Interviewer: The target is a bacterial polyketide cyclase: MSSEDTRRVVQGFLDEVRSGRDPDAAGRYLAASVAAHQLESENPRTLTRSPANYAEHVREFQRLFGDFTLRVDELLVDGDRAYARWTQFGRHLAEMDGYPPSGAPVALIDSACYRVENGKIVEYWIQADRMGLAPQLRAR

The starting nanobody, numbered sequentially along its chain, is: EVQLVESGGGLVQPGRSLTLSCAASGFTSSVYEMGWYRQAPGKQRELVAAIDGSNTAYADSVKGRFTISRDNAKNSIYLQMNSLRPEDTALYYCAADQPNGPFYYWGQGTQVTVSS

Folding the sequences together gives this model.
Amino acid sequence: MSSEDTRRVVQGFLDEVRSGRDPDAAGRYLAASVAAHQLESENPRTLTRSPANYAEHVREFQRLFGDFTLRVDELLVDGDRAYARWTQFGRHLAEMDGYPPSGAPVALIDSACYRVENGKIVEYWIQADRMGLAPQLRAR
Amino acid sequence: EVQLVESGGGLVQPGRSLTLSCAASGFTSSVYEMGWYRQAPGKQRELVAAIDGSNTAYADSVKGRFTISRDNAKNSIYLQMNSLRPEDTALYYCAADQPNGPFYYWGQGTQVTVSS
């Protein structure tokens, strides 16, 4: 897998699917079964994703944060791997962590490493800035 | 309103069984990874069991004794706890993890006490 091919797949996935622009396009970028490693020191785990399941998770983000925007801050590629870091800008539109919706702007920073095989994402390792969200919910 | 409501906790003798239930509302639980966590006094919260689609995971301390299951029609998950030991005494929480998301939904917890 060339770095150019890896970049195309991961950039396309972030720009079209994770961005909320077209969640139903997930099958263009994700394999039928994707290993999704949730990187939490206290509770590391791996989830299985399908394109349909991922599309529904992006729609859940839209319910929580509205018509959010996603800015890719970094995309580094080496062979079949890509590291991405992005910032999501949305609004607090649903109950989160016991706080009722406030409508206030919230920003979330995430990063992930993606592995691409045969033109599809087959595995990723994601870290979310969970500690950054709570103060934004409380500051209202 | 998102809610996770646990039930089925109680006081039981060592070696007995309990079944915990968690009813979810305000979201479709089948698109979340769901799980059971427990916290004993003075200890950190720890994962007991998790389920995502057909995949399950268990803490080493409960493997072979506990079984997690899901009923999507009832928007619920369950924890069958067999061969209970005093060390299983804890407040048991249901949780839903939003994949690629920054937070969990948590229930209020149900107490399980294993004592003679």

Designer: Every structure and outcome here comes from computation, not measurement.

Interviewer: What happens with Val31 to Phe, in the binder's CDR1?

Designer: It ranks worse, so the start remains the running best. Neither design has a reliably predicted pose, so contacts cannot explain the difference.

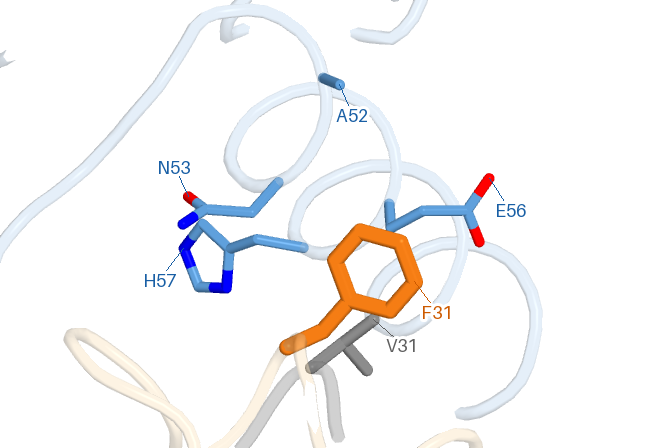
Val31 to Phe near target Asn53, Glu56 and His57, with the old side chain gray, the new one orange and target residues blue. Dashes in these pictures mark polar contacts in a single prediction; some don't hold up in repeat predictions, and the text doesn't count them.

Interviewer: And Asn100 to Gly, in CDR3?

Designer: The modelled interface improves, and this variant becomes the running best. A credible pose emerges, with the Gly100 backbone hydrogen-bonding to target Gln38. Glycine's small size and flexibility may let the loop settle against that strand.

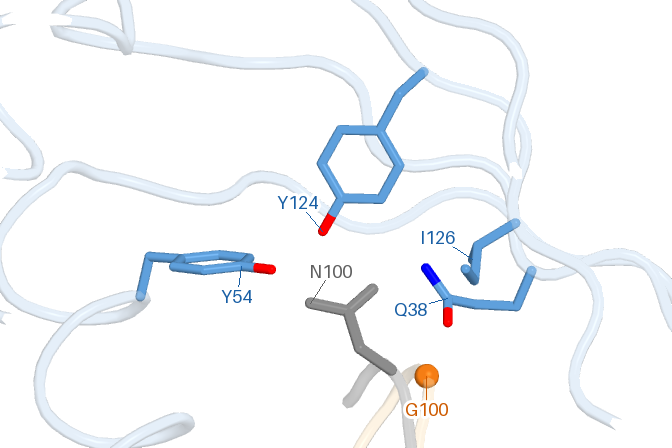
Asn100 to Gly, with target Gln38, Tyr54, Tyr124 and Ile126.

Interviewer: What about Pro102 to Gln in the same loop?

Designer: The predicted effect is negative, so proline stays. It rests against target Phe65, Leu108 and Leu133, whereas glutamine leaves the pose uncertain. A flexible, polar side chain probably suits this hydrophobic patch less than a rigid, nonpolar ring.

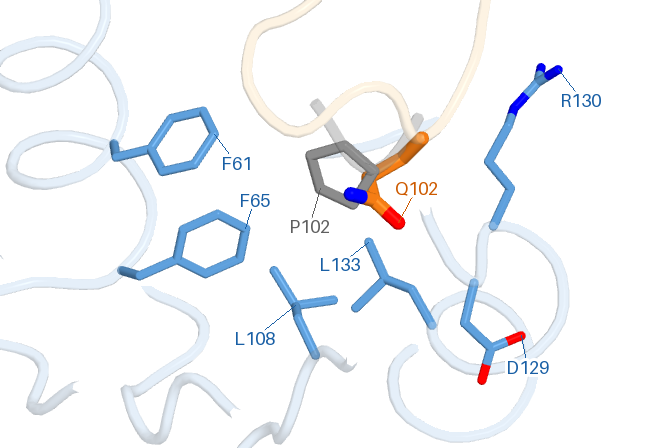
Pro102 to Gln, with target Phe65, Leu108 and Leu133.

Interviewer: How does Tyr104 to Arg fare, also in CDR3?

Designer: It ranks far worse and is dropped. Tyrosine hydrogen-bonds to target Glu40 and Arg45 and lies against Arg130. With arginine, the binder cannot be placed reliably, perhaps because the new positive charge repels those two target arginines.

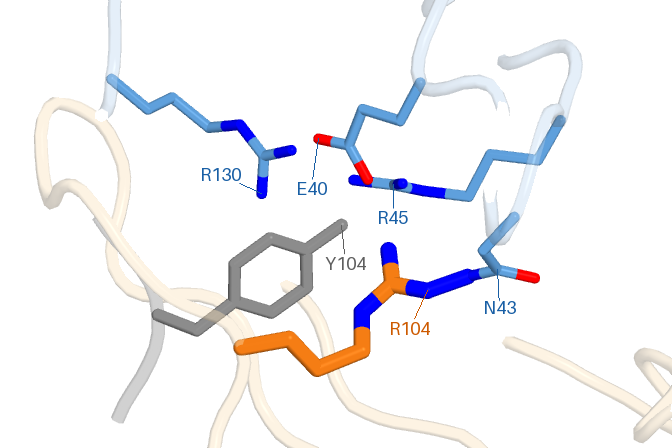
Tyr104 to Arg, with target Glu40, Arg45 and Arg130.

Interviewer: Back in CDR1, what does Tyr32 to Leu do?

Designer: The modelled interface deteriorates sharply, so tyrosine is kept. It both touches and hydrogen-bonds to Glu60 on a target helix. Leucine gives no dependable pose, plausibly because it lacks the reach and the hydroxyl to engage that carboxylate.

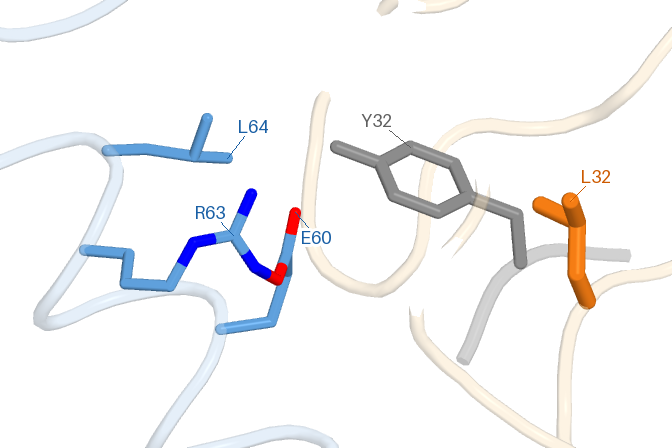
Tyr32 to Leu, with target Glu60, Arg63 and Leu64.

Interviewer: And Gln98 to Leu, in CDR3?

Designer: This edit is predicted to improve binding and joins the running best. Glutamine hydrogen-bonds to the backbone and side chain of target His57 while contacting His57, Glu60 and Phe61. Leucine gives up the bonds but keeps those neighbours, suggesting that nonpolar packing beside the rings matters more here.

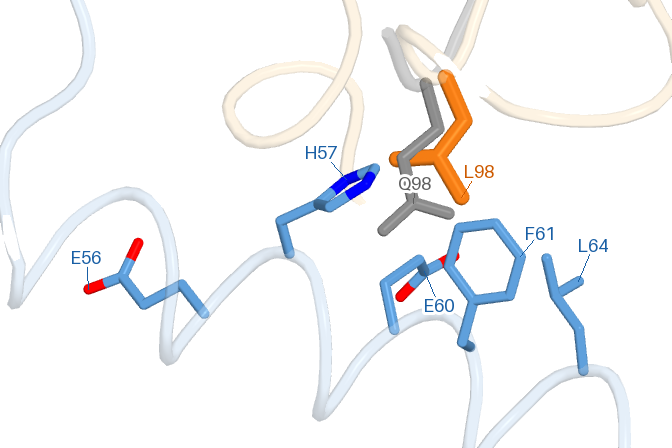
Gln98 to Leu, with target His57, Glu60 and Phe61.

Interviewer: What comes of Asn55 to Ser, in CDR2?

Designer: It ranks far better and is carried forward. Asparagine only grazes target Thr48, while serine nestles against target Leu47 and Thr48 and hydrogen-bonds to the Thr48 backbone. The shorter side chain may let CDR2 approach this strand.

Elsewhere, binder Glu33 gains a salt bridge to target Arg49, and binder Gly100 loses its bond to target Gln38, so the adjustment extends beyond the edit.

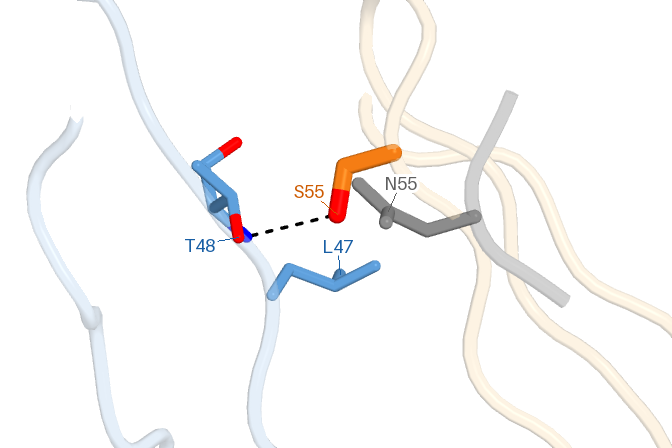
Asn55 to Ser, with target Leu47 and Thr48.

Interviewer: What about Tyr104 to Val, in CDR3?

Designer: The predicted effect is strongly negative, and tyrosine stays. Valine loses the hydrogen bonds to target Glu40 and Arg45 and only brushes target Asp97 and Arg130. Together with the arginine variant, this suggests the site favors a long, neutral ring with a polar tip.

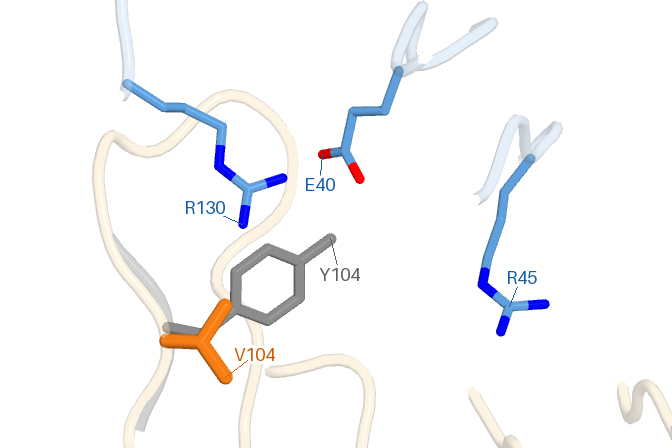
Tyr104 to Val, with target Glu40, Arg45 and Arg130.

Interviewer: How does Thr28 to Pro, in CDR1, compare?

Designer: It ranks about level with the running best and is not adopted. Threonine has no consistent partner, while proline meets target Glu60 and Arg63. The added contact brings no evident benefit.

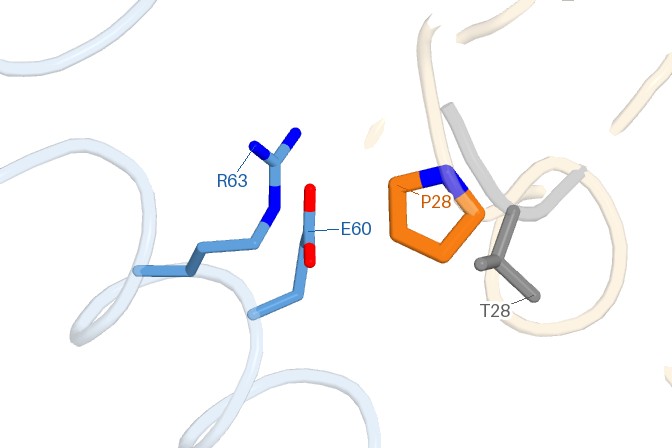
Thr28 to Pro, with target Glu60 and Arg63.

Interviewer: And Asp97 to Trp, in the binder's CDR3?

Designer: It is predicted to impair binding greatly, so aspartate remains. Despite sitting near the like-charged target Glu40, aspartate forms salt bridges with target Arg45 and Arg130. Tryptophan merely leans on Arg45, and its bulk apparently cannot replace that charge pairing.

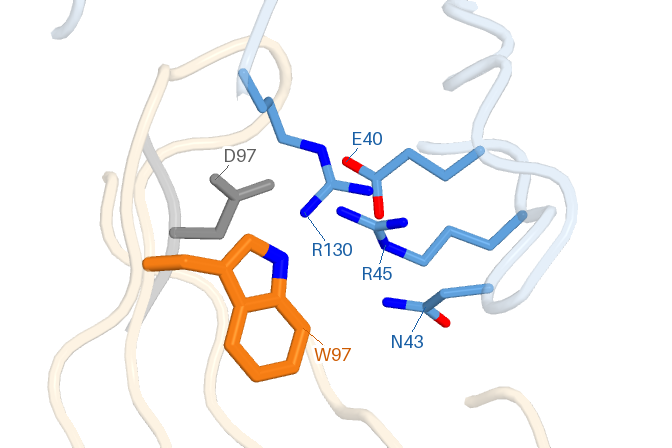
Asp97 to Trp, with target Glu40, Arg45 and Arg130.

Interviewer: What does Tyr105 to Glu do, at the end of CDR3?

Designer: The modelled interface deteriorates markedly, and the edit is set aside. Tyrosine lies against target Glu95 and hydrogen-bonds to its backbone. Glutamate holds no lasting contact, and the pose shifts. Lost packing and repulsion from that acidic loop may both contribute.

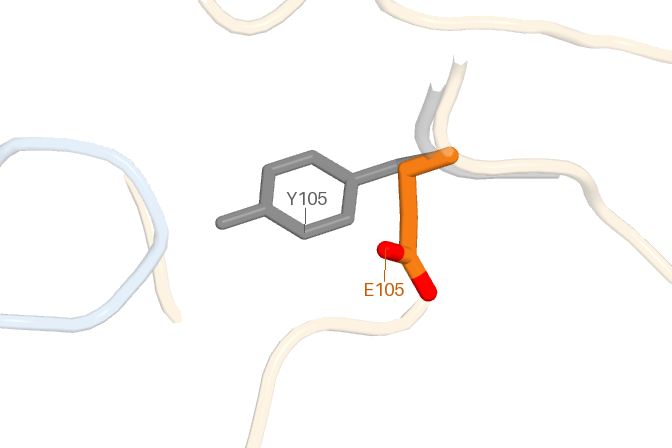
Tyr105 to Glu, with the old binder laid onto the new pose and no target residue close enough to draw.

Interviewer: And nearby, Phe103 to Arg?

Designer: That variant ranks far worse, leaving the running best unchanged. Phenylalanine sits against target Leu64, Met96 and Leu133. Arginine gains a salt bridge to target Glu42, but abandons that hydrophobic patch and brings its charge near target Arg130. The new ion pair seems a poor trade.

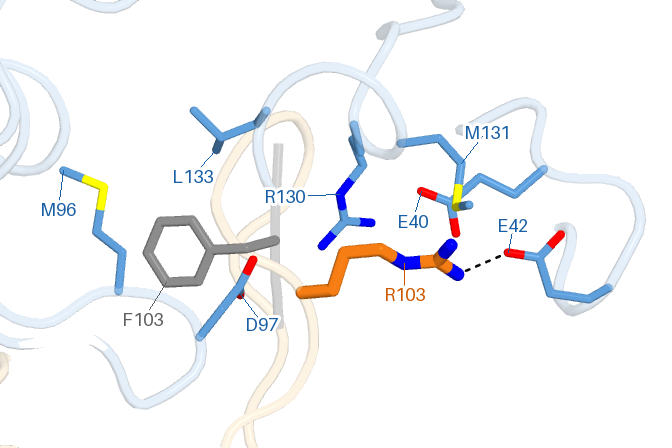
Phe103 to Arg, with target Glu42, Met96, Arg130 and Leu133.

Interviewer: What happens with Pro99 to Asp, also in CDR3?

Designer: The predicted effect is positive, giving a new running best. Proline simply contacts target Arg49 and His57. Aspartate keeps those contacts and adds a salt bridge to Arg49, a backbone hydrogen bond to His57, and hydrogen bonds to target Gln38 and Tyr124. Binder Glu33 loses its own bridge to Arg49, but the new carboxylate appears well matched to these polar groups.

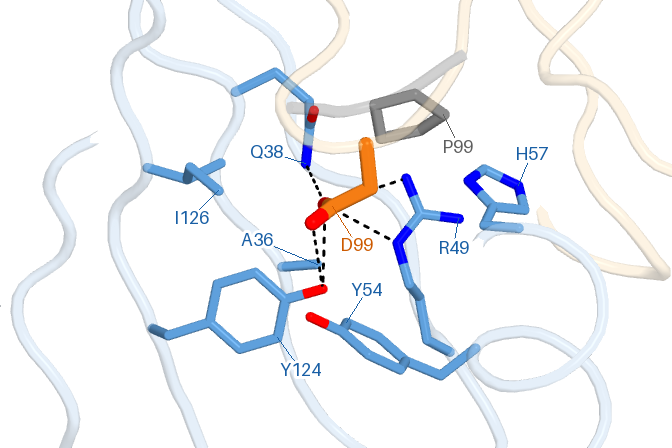
Pro99 to Asp, with target Gln38, Arg49, His57 and Tyr124.

Interviewer: How about Val31 to Asn, in CDR1?

Designer: The modelled interface holds about steady, and valine stays. Valine touches target Glu56 and Glu60, and its backbone bonds to His57, while asparagine only skims them. Those contacts seem to contribute little, though the earlier phenylalanine variant cautions against assuming that anything fits.

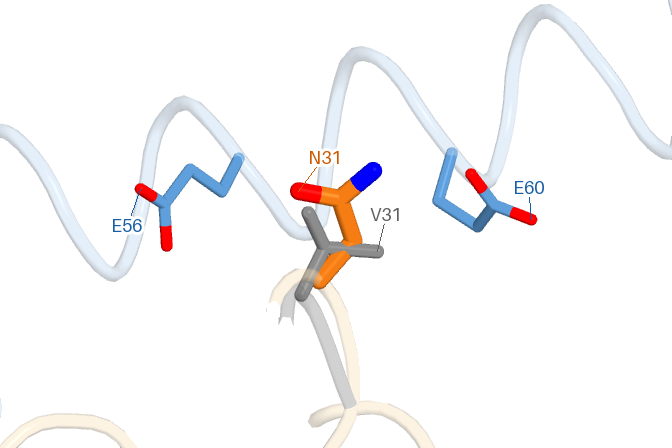
Val31 to Asn, with target Glu56 and Glu60.

Interviewer: What does Asp99 to Gly do in CDR3?

Designer: It ranks far worse and is discarded. Glycine makes only glancing contacts, losing the salt bridge to target Arg49 and the hydrogen bonds to Gln38, His57 and Tyor124. Although glycine helps at neighbouring binder position 100, this site seems to need a side chain.

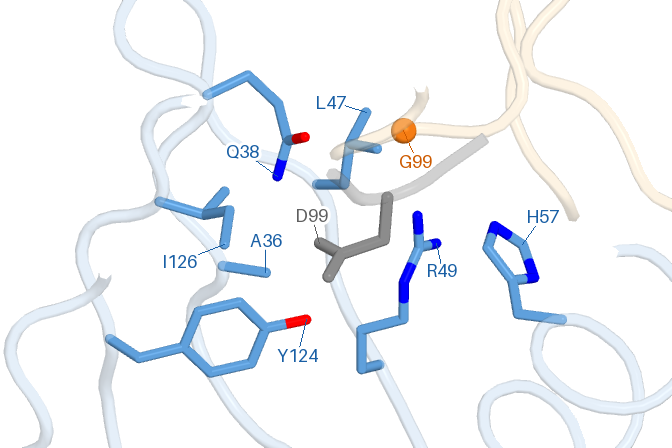
Asp99 to Gly, with target Gln38, Arg49, His57 and Tyr124.

Interviewer: And Asp99 to Ile?

Designer: This is predicted to impair binding, though less severely than glycine, so aspartate stays. Isoleucine keeps the backbone bond to target His57 and fits against Arg49, Tyr54, His57 and Phe61, but lacks the carboxylate's bonds. Filling the space probably helps, and matching its polar groups helps more.

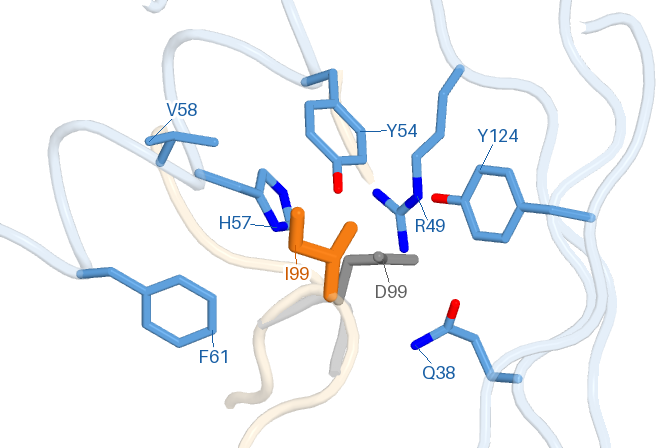
Asp99 to Ile, with target Arg49, Tyr54, His57 and Phe61.

Interviewer: Which design ranks best overall?

Designer: The one combining Asn55 to Ser, Gln98 to Leu, Pro99 to Asp and Asn100 to Gly. It ranks far better than the start and has a confidently predicted interface.

Its sequence is: EVQLVESGGGLVQPGRSLTLSCAASGFTSSVYEMGWYRQAPGKQRELVAAIDGSSTAYADSVKGRFTISRDNAKNSIYLQMNSLRPEDTALYYCAADLDGGPFYYWGQGTQVTVSS

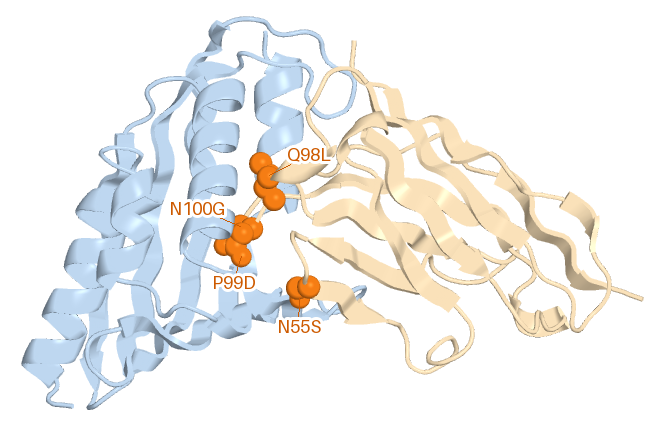
The whole final complex, with the target pale blue, the binder pale orange and side chains that differ from the start as orange spheres.

Interviewer: What does this target want from a binder?

Designer: The predictions favor an interface carried mainly by CDR3. Binder Asp97 and Asp99 supply negative charges for target Arg45, Arg130 and Arg49. Binder Leu98, Pro102 and Phe103 offer nonpolar surfaces to the region around target Phe61, Leu64 and Leu133. Binder tyrosines 32, 104 and 105 combine packing with hydrogen bonds at target Glu60, Glu40 and Glu95, respectively. Small residues are favored at two binder positions, serine at 55 and glycine at 100.

The predictions disfavor removing either aspartate, shrinking Tyr32 or Tyr104 to aliphatic residues, putting polar side chains at 102 or 103, and placing a charge beside a like one with no opposite partner.